# Antibody edits against a Canibacter metal transporter

A glutamine at the end of a helix lay at the heart of this site, with a loop and an arginine-bearing helix nearby. The target was the Canibacter divalent metal cation (Fe/Co/Zn/Cd) transporter, possibly a single domain, and the binder was an antibody Fv. All structures and binding effects were computed, and none was measured.

Target sequence: MTSTSPAGAQPSDNELLQQLEAELLQITNIDRVVRVTLFHIDGETLVVGAKVSLPAELEMRQVSAALTVAERRINRLLPAAKHIFVTPDVYFDDTLTASTSTIVTLSYD

Starting design: VH: EVQLQQSGPELVKPGASVKISCKASGYSSNIKFIHWVKQSHGKSLEWVGYTFTTSGHAGYNQKFKSKATLTLDNSSRTAYMELRSLTSEDSAVYYCVRRLKSFSHDNKLYWGQGTTLTVSS VL: DIKMTQSPSSMYASLGERVTITCKASQGNFGQASWFQQKPGKSPKTLIYRSEKLADGVPSRFSGSGSGQDYSLTISSLEYEDMGIYYCLQLFVIPFTFGAGTKLELK

Predicted structure:
Amino acid sequence: MTSTSPAGAQPSDNELLQQLEAELLQITNIDRVVRVTLFHIDGETLVVGAKVSLPAELEMRQVSAALTVAERRINRLLPAAKHIFVTPDVYFDDTLTASTSTIVTLSYD
Amino acid sequence: EVQLQQSGPELVKPGASVKISCKASGYSSNIKFIHWVKQSHGKSLEWVGYTFTTSGHAGYNQKFKSKATLTLDNSSRTAYMELRSLTSEDSAVYYCVRRLKSFSHDNKLYWGQGTTLTVSS
Amino acid sequence: DIKMTQSPSSMYASLGERVTITCKASQGNFGQASWFQQKPGKSPKTLIYRSEKLADGVPSRFSGSGSGQDYSLTISSLEYEDMGIYYCLQLFVIPFTFGAGTKLELK
Repeated sequence: MTSTSPAGAQPSDNELLQQLEAELLQITNIDRVVRVTLFHIDGETLVVGAKVSLPAELEMRQVSAALTVAERRINRLLPAAKHIFVTPDVYFDDTLTASTSTIVTLSYD
Repeated sequence: EVQLQQSGPELVKPGASVKISCKASGYSSNIKFIHWVKQSHGKSLEWVGYTFTTSGHAGYNQKFKSKATLTLDNSSRTAYMELRSLTSEDSAVYYCVRRLKSFSHDNKLYWGQGTTLTVSS
Repeated sequence: DIKMTQSPSSMYASLGERVTITCKASQGNFGQASWFQQKPGKSPKTLIYRSEKLADGVPSRFSGSGSGQDYSLTISSLEYEDMGIYYCLQLFVIPFTFGAGTKLELK
């Protein structure tokens, strides 16, 4: 892991991303953090995008609850974030014979 | 399977600190989290916090934030919980707990054998 | 924090009897309840995870069910070795929270 920030007491973006990964994975129905992107806009606005995987068999209500908790966890860790977007993905378990046919990943930088 | 080995029982005086260890062994390069749980005599269990093994980041139950420090030694695959400014209320059995976190089959808990802490004058 | 209200706090049951222990969450935890057994002086042993899945090495007489806020653990035919204290636990979000326990005694 590399440090990219000379800021003494402040975590680097890489350290912050690892903290966010840990917090999101604590949410049980979230099985994987696909990516977290921190968008620093004009040096003043922070926007957070997170893509997370959940099991395909969850009900929409379960997905909604997990994403809501994820948003709240991100906001607690990053109170300066102006906008937080948490996007679900379907997780495909490649250690078993899977019946799920498609996993769609949206590419962002 | 996965084995968690905790350090032995501790008898300490009020005001002291103690450091309890939890070593993960057996099959797992996949351990992501080591959790800690307090069980006071005759009382329910309380979650203390976790260590994220990828980075050593620790998260805490607010109740324990001023009492406990959770750390990780990557080279020995050993997690530690330090409890400071001990009082009789800290007397309990402390468990380290590993949660299996893998696709669709995760959330099983694996409990350590427990470490009994006795704080007495 | 999600509160787990477990009942009964204790119960007596005869060998071969069907036993059910319940746990109610203060808010939905979406099938993320676990059940464990603890015998005196021993560490907990996980019985059920994800509300209904049987942990390795646990006898098939144990089963779990529930979603939303209401969860149960059932022993279909009580055996002598099933005596002990049973706890439910929500594993949906931290802080993880535990029921107060159910002491199961033979009689």

Numbering runs sequentially along each chain, without an antibody scheme. Binder residues are marked heavy or light; all others, including that glutamine, Gln26, are the target's. Each variant was built from and compared with the reference, the best design up to that point.

## 1. Heavy Phe52 and Phe103, light Leu91

The edits were heavy Phe52 to Leu, heavy Phe103 to Tyr and light Leu91 to Arg. The rings had rested against Glu21 and Ala22, and against Tyr91, respectively, while the leucine's backbone hydrogen-bonded to Thr28. This variant underperformed badly in silico. No reliable pose emerged to explain why.

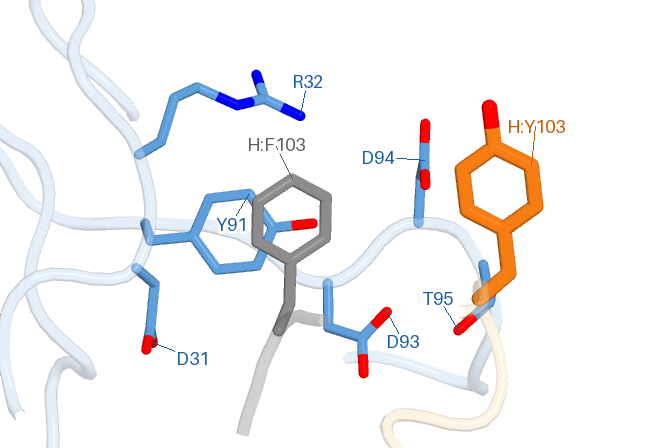
Heavy Phe103 (gray) to Tyr (orange) is overlaid on the reference pose near target Asp31, Arg32 and Tyr91 (blue). The close-ups each come from a single predicted structure, whose polar contacts are dashed; a bond that most other predictions lack is treated as absent in the text.

## 2. Heavy Phe33, light Phe96

Heavy Phe33 to Tyr altered a ring covering Ala22, Leu25 and Gln26; light Phe96 to Leu replaced one that grazed Gln26. The pair was expected to reduce affinity sharply. The binder could not be placed confidently, leaving the cause open.

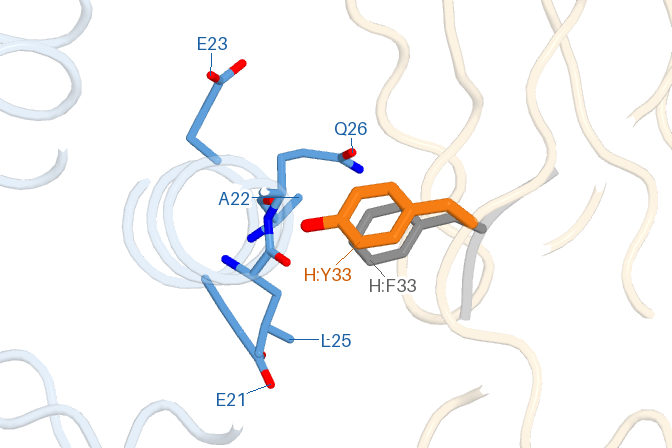
Heavy Phe33 to Tyr is overlaid on the reference pose beside Ala22, Leu25 and Gln26.

## 3. Heavy Phe33, light Phe92

Heavy Phe33 to Pro removed that same helix-facing ring, and light Phe92 to Tyr added a hydroxyl to one touching Ala65 and Val69. The result greatly underperformed in silico. Its pose was uncertain; proline may have sacrificed packing or distorted CDR-H1.

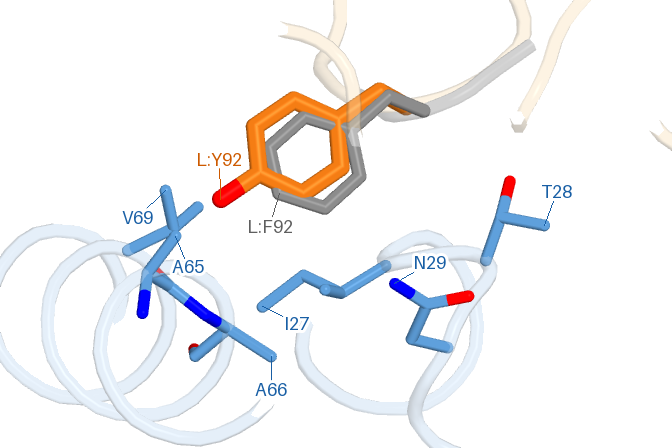
Light Phe92 to Tyr is overlaid on the reference pose near Thr28, Ala65 and Val69.

## 4. Heavy Thr54, light Gln32

Heavy Thr54 to Gln changed a residue without lasting contacts, and light Gln32 to Asp changed one leaning on Thr28. The variant outperformed the start in silico and became the reference.

The aspartate kept the packing and hydrogen-bonded to Thr28, plausibly because carboxylates are strong acceptors. Heavy Gln54 stayed unengaged, while heavy His35 gained a bond to Gln26 and light Phe92 settled against Thr28.

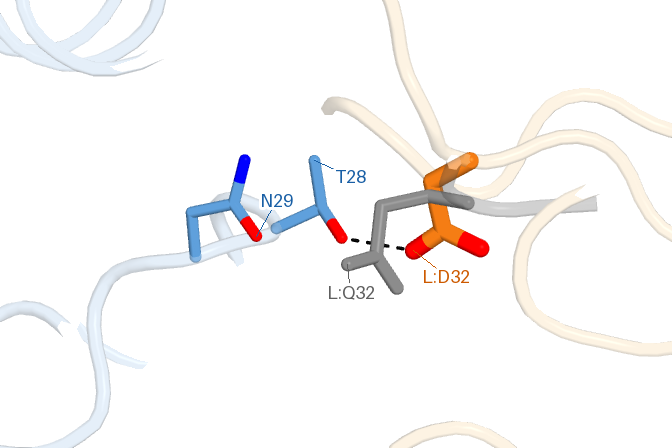
Light Gln32 to Asp appears with Thr28 and Asn29.

## 5. Heavy Phe33 and Tyr50

Heavy Phe33 to Tyr accompanied heavy Tyr50 to Asp. Both old rings had touched Ala22 and Gln26, and heavy Tyr50 had hydrogen-bonded to Glu23. A large reduction in affinity was expected. No dependable pose resulted, though aspartate might have lost packing and repelled Glu23.

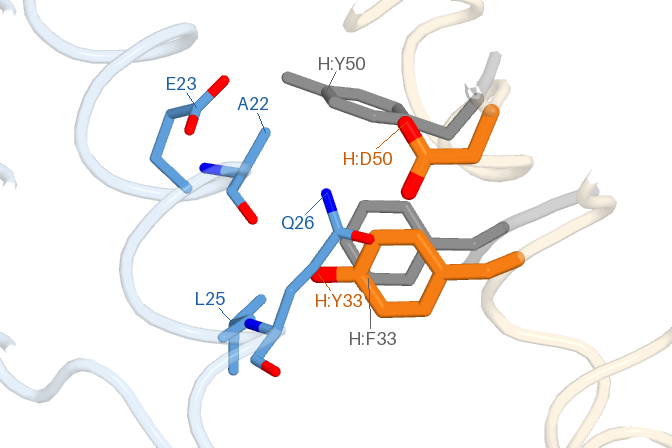
Heavy Phe33 to Tyr and heavy Tyr50 to Asp are overlaid on the reference pose near Ala22, Glu23 and Gln26.

## 6. Heavy Asn107, light Arg50

Heavy Asn107 to Gly removed a side chain brushing Thr28; light Arg50 to Phe replaced a hydrogen-bond partner of Asn29. In silico, the pair underperformed.

Glycine made no lasting contact, and the ring lay against Thr28 and Asn29. That loop may prefer polar partners, although hydrogen bonds also changed elsewhere.

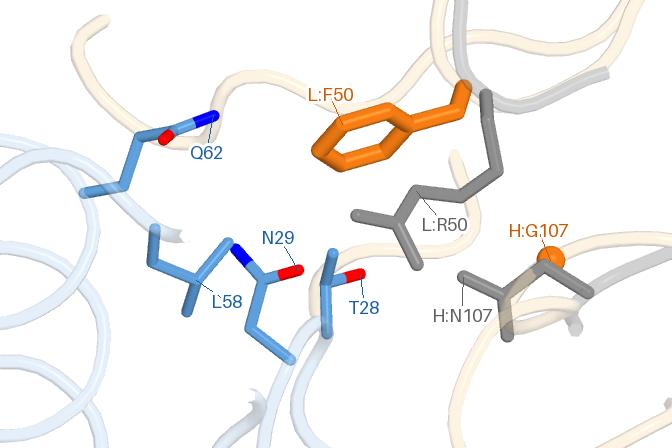
Light Arg50 to Phe and heavy Asn107 to Gly appear with Thr28 and Asn29.

## 7. Heavy Lys101, light Gly31 and Phe92

This variant combined heavy Lys101 to Met, light Gly31 to Gln and light Phe92 to Asn. The lysine had hydrogen-bonded to the backbones of Leu25, Ile27 and Ile30, the glycine had no steady partner, and the phenylalanine had contacted Thr28, Ala65 and Val69.

These edits were expected to reduce affinity greatly. The pose was unreliable, perhaps because methionine cannot donate hydrogen bonds to carbonyls at a helix end.

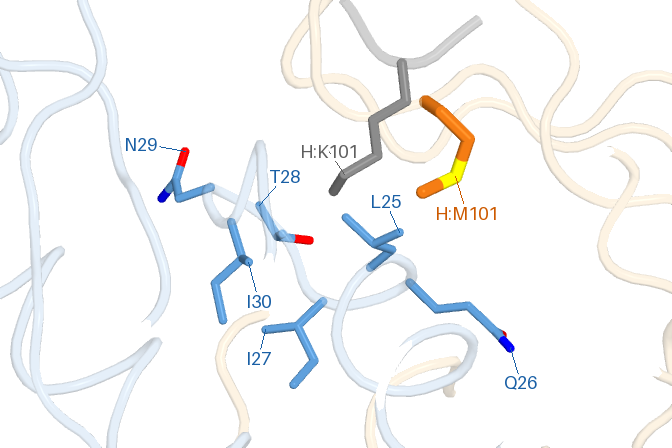
Heavy Lys101 to Met is shown near Leu25, Ile27 and Ile30.

## 8. Heavy His57 and Lys101

Heavy His57 to Asn altered a contact with Gln19, while heavy Lys101 to Asn replaced the backbone-binding lysine. The variant underperformed severely in silico and yielded no trustworthy pose. Asparagine can donate hydrogen bonds but, being short and neutral, was probably a poor substitute for lysine.

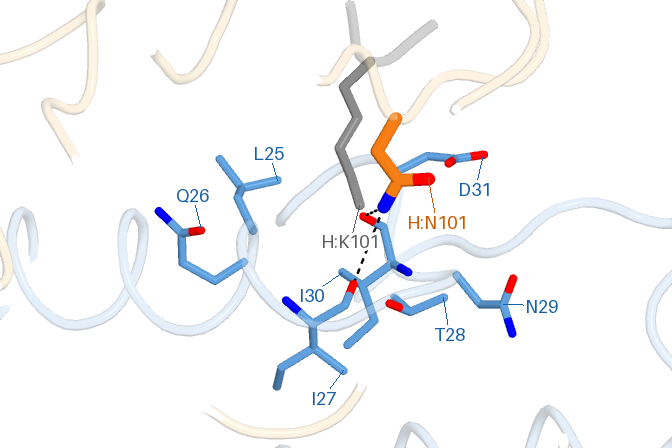
Heavy Lys101 to Asn is shown with target residues Leu25 through Asp31.

## 9. Heavy His57 and Ser104

Heavy His57 to Val changed the Gln19 contact, and heavy Ser104 to Gly changed an unengaged residue. Expected to enhance affinity, both edits were carried forward.

Valine rested on Gln18. Heavy Tyr50 gained a hydrogen bond to Gln19 and the light Ile94 backbone one to Arg73, while Gln26 lost its heavy His35 bond and light Ile94 packing. A compact side chain or a more flexible CDR-H3 may have eased the fit.

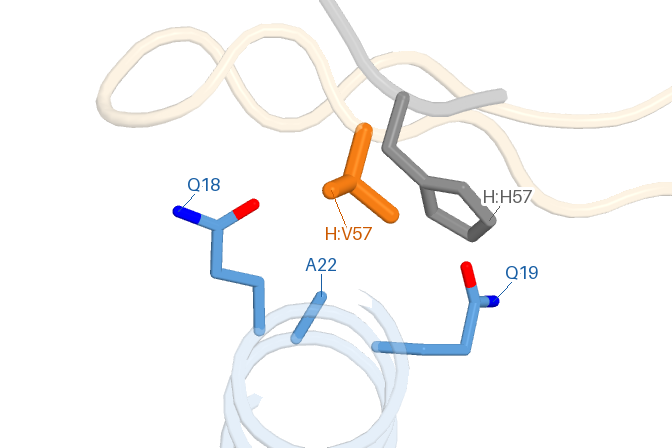
Heavy His57 to Val appears beside Gln18, Gln19 and Ala22.

## 10. Light Phe92, Val93 and Phe96

CDR-L3 received light Phe92 to Val, light Val93 to Leu and light Phe96 to Tyr. The first position had contacted Thr28 and Val69, the second Val69 and Arg73, and the third had skimmed Gln26. The combination outperformed the reference in silico and replaced it.

Light Val92 kept Val69 and bonded to Arg73 through its backbone, light Leu93 met Arg72, and light Tyr96 hydrogen-bonded to Gln26 and Arg73. Backbone bonds to Thr28 were lost. Bridging the helices with a hydroxyl plausibly compensated, but no edit was tested alone.

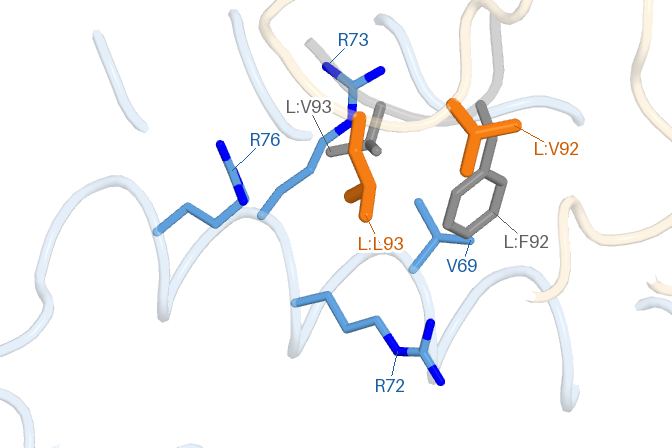
Light Phe92 to Val and light Val93 to Leu appear near Val69, Arg72 and Arg73, with the old binder overlaid on the new pose.

## 11. Heavy Val57, Phe103 and Asp106

Heavy Val57 to Gln, heavy Phe103 to Ile and heavy Asp106 to Asn came together. In this reference, valine touched Gln19, phenylalanine Pro55 and Glu57, and aspartate Thr28 and the Asn29 backbone. Reduced affinity was expected.

Glutamine reached Gln18 and Gln19, but isoleucine disengaged and asparagine only grazed Thr28. The CDR-H3 losses likely outweighed the gain.

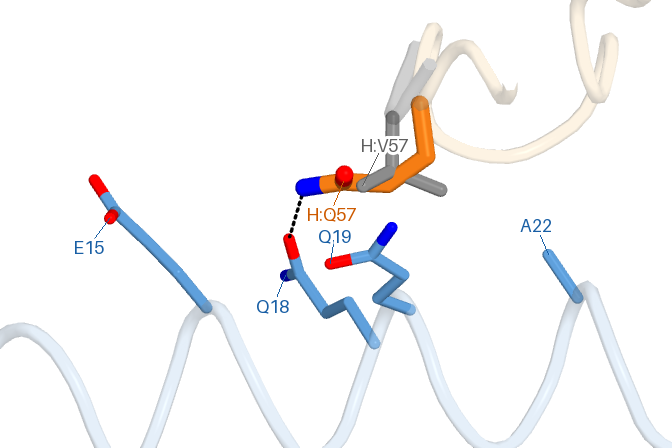
Heavy Val57 to Gln is drawn with Gln18 and Gln19.

## 12. Heavy Phe33 and Phe103, light Leu93

The edits were heavy Phe33 to Tyr over Ala22, Leu25 and Gln26, heavy Phe103 to Trp at Pro55 and Glu57, and light Leu93 to Arg against Arg72. This set underperformed in silico.

Tyrosine kept its packing and added bonds to the target backbone, while tryptophan met Pro55 and Leu58. The new arginine sat near Arg72, making repulsion a plausible cause.

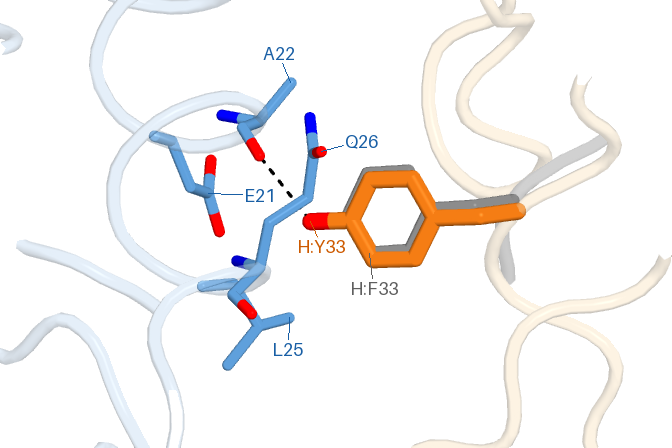
Heavy Phe33 to Tyr is drawn with Ala22, Leu25 and Gln26.

## 13. Heavy Lys32, light Phe30

Heavy Lys32 to Ser shortened a residue brushing Leu25; light Phe30 to Tyr modified a ring spanning Ala65, Thr68, Val69 and Arg72. Predicted affinity was essentially unchanged, and the reference stood.

Tyrosine traded packing on Arg72 for a hydrogen bond, serine made no steady contact, and CDR-H3 lost some packing. These effects may have cancelled.

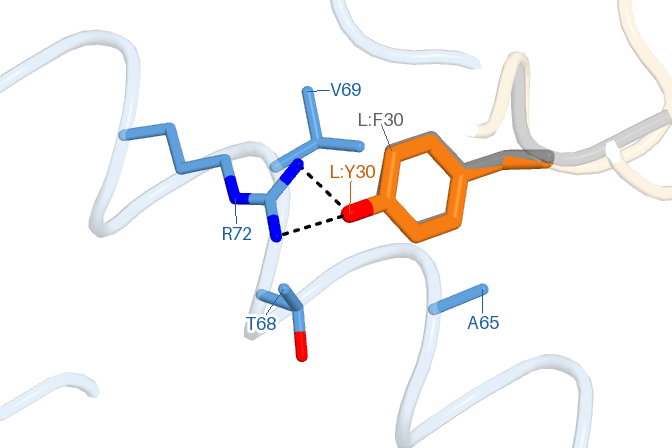
Light Phe30 to Tyr appears with Ala65, Thr68, Val69 and Arg72.

## 14. Heavy Tyr50 and Phe52, light Gln27

Heavy Tyr50 to Asn replaced a helix-packing ring bonded to Gln19 and Glu23. Alongside came heavy Phe52 to Tyr, on Ala22 and Leu25, and light Gln27 to Tyr, at the fringe of Arg72. Together they were expected to reduce affinity.

Heavy Tyr52 kept its contacts and light Tyr27 engaged Arg72, but asparagine bonded only to Gln26. Losing the ring's broad coverage was the likeliest cost.

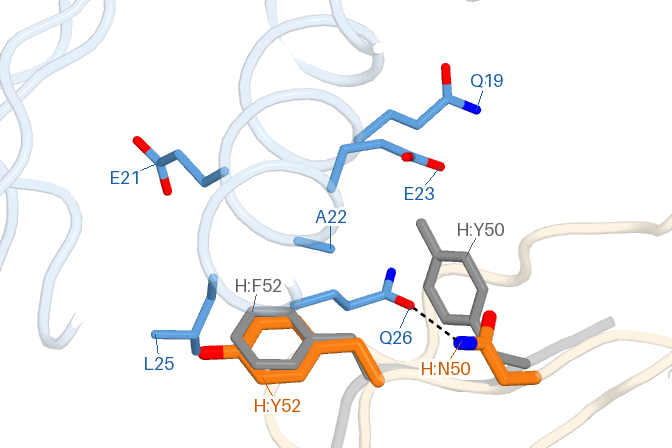
Heavy Tyr50 to Asn and heavy Phe52 to Tyr appear near Gln19, Ala22, Glu23 and Gln26.

## 15. Heavy Arg99, light Leu93

Heavy Arg99 to Ile removed a Gln26 hydrogen-bond partner lying near the like-charged Arg73; light Leu93 to Thr shortened the Arg72 contact. The variant underperformed in silico.

The pose shifted: isoleucine disengaged, threonine met Val69, and heavy Lys101 lost its bonds to Leu25 and Ile27. That disruption, from either edit, may explain the decline.

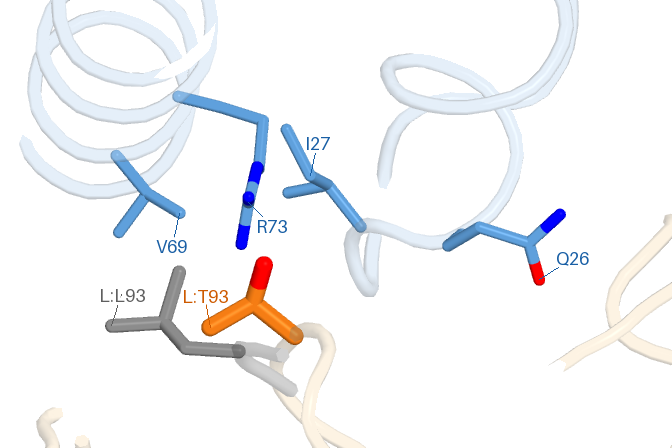
Light Leu93 to Thr appears near Val69 and Arg73, with the old binder overlaid on the new pose.

## 16. Heavy Arg99, light Phe30

Heavy Arg99 to Phe replaced the same Gln26 partner, and light Phe30 to Tyr altered the ring lying from Ala65 to Arg72. The variant roughly matched the reference in silico and was not kept.

Phenylalanine found no steady partner, and tyrosine lost Arg72. The contacts did not clearly explain the tie, though relief of Arg73 repulsion may have offset the lost bonds.

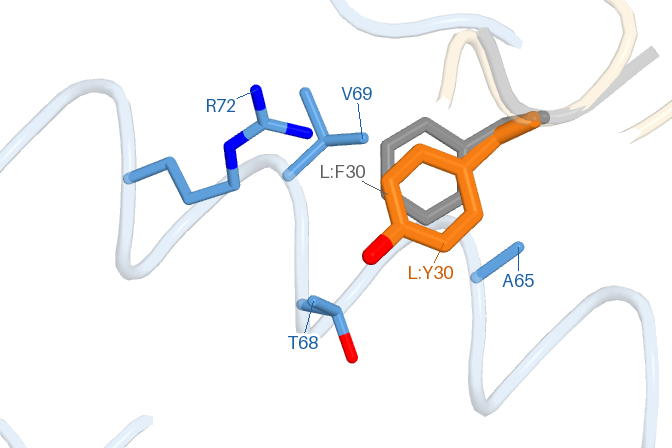
Light Phe30 to Tyr is shown beside Ala65, Thr68, Val69 and Arg72.

## Final design and what the predictions favored

Variant 10 was the overall best and far outperformed the start in silico. It carried heavy Gln54, Val57 and Gly104, and light Asp32, Val92, Leu93 and Tyr96.

Final design: VH: EVQLQQSGPELVKPGASVKISCKASGYSSNIKFIHWVKQSHGKSLEWVGYTFTQSGVAGYNQKFKSKATLTLDNSSRTAYMELRSLTSEDSAVYYCVRRLKSFGHDNKLYWGQGTTLTVSS VL: DIKMTQSPSSMYASLGERVTITCKASQGNFGDASWFQQKPGKSPKTLIYRSEKLADGVPSRFSGSGSGQDYSLTISSLEYEDMGIYYCLQLVLIPYTFGAGTKLELK

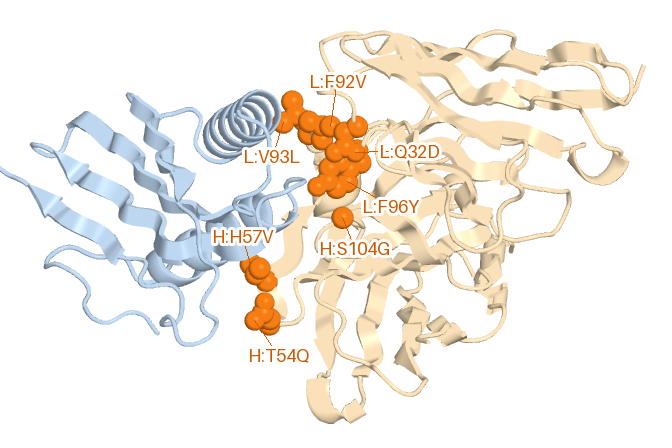
The final complex shows the target in pale blue, the binder in pale orange and the changed side chains as orange spheres.

Because edits came in groups, preferences at single positions remained inferences. Along the Gln26 helix, the predictions favored aromatic heavy Phe33, Tyr50 and Phe52, with compact heavy Val57 beside them and the long, cationic heavy Lys101 capping the helix end. At Thr28 and Asn29 they favored polar partners: light Asp32 and Arg50, and heavy Asp106 and Asn107. Heavy Phe103 supplied a ring for Pro55.

On the other helix, they favored aliphatic light Val92 and Leu93, an aromatic at light position 30, and light Tyr96 linking Gln26 to Arg73. Heavy Arg99 seemed replaceable by phenylalanine despite its bonds. The predictions argued against replacing heavy Lys101 or Phe33, shrinking heavy Tyr50, stripping the target loop of its polar partners, and adding positive charge to CDR-L3 near Arg72 and Arg73.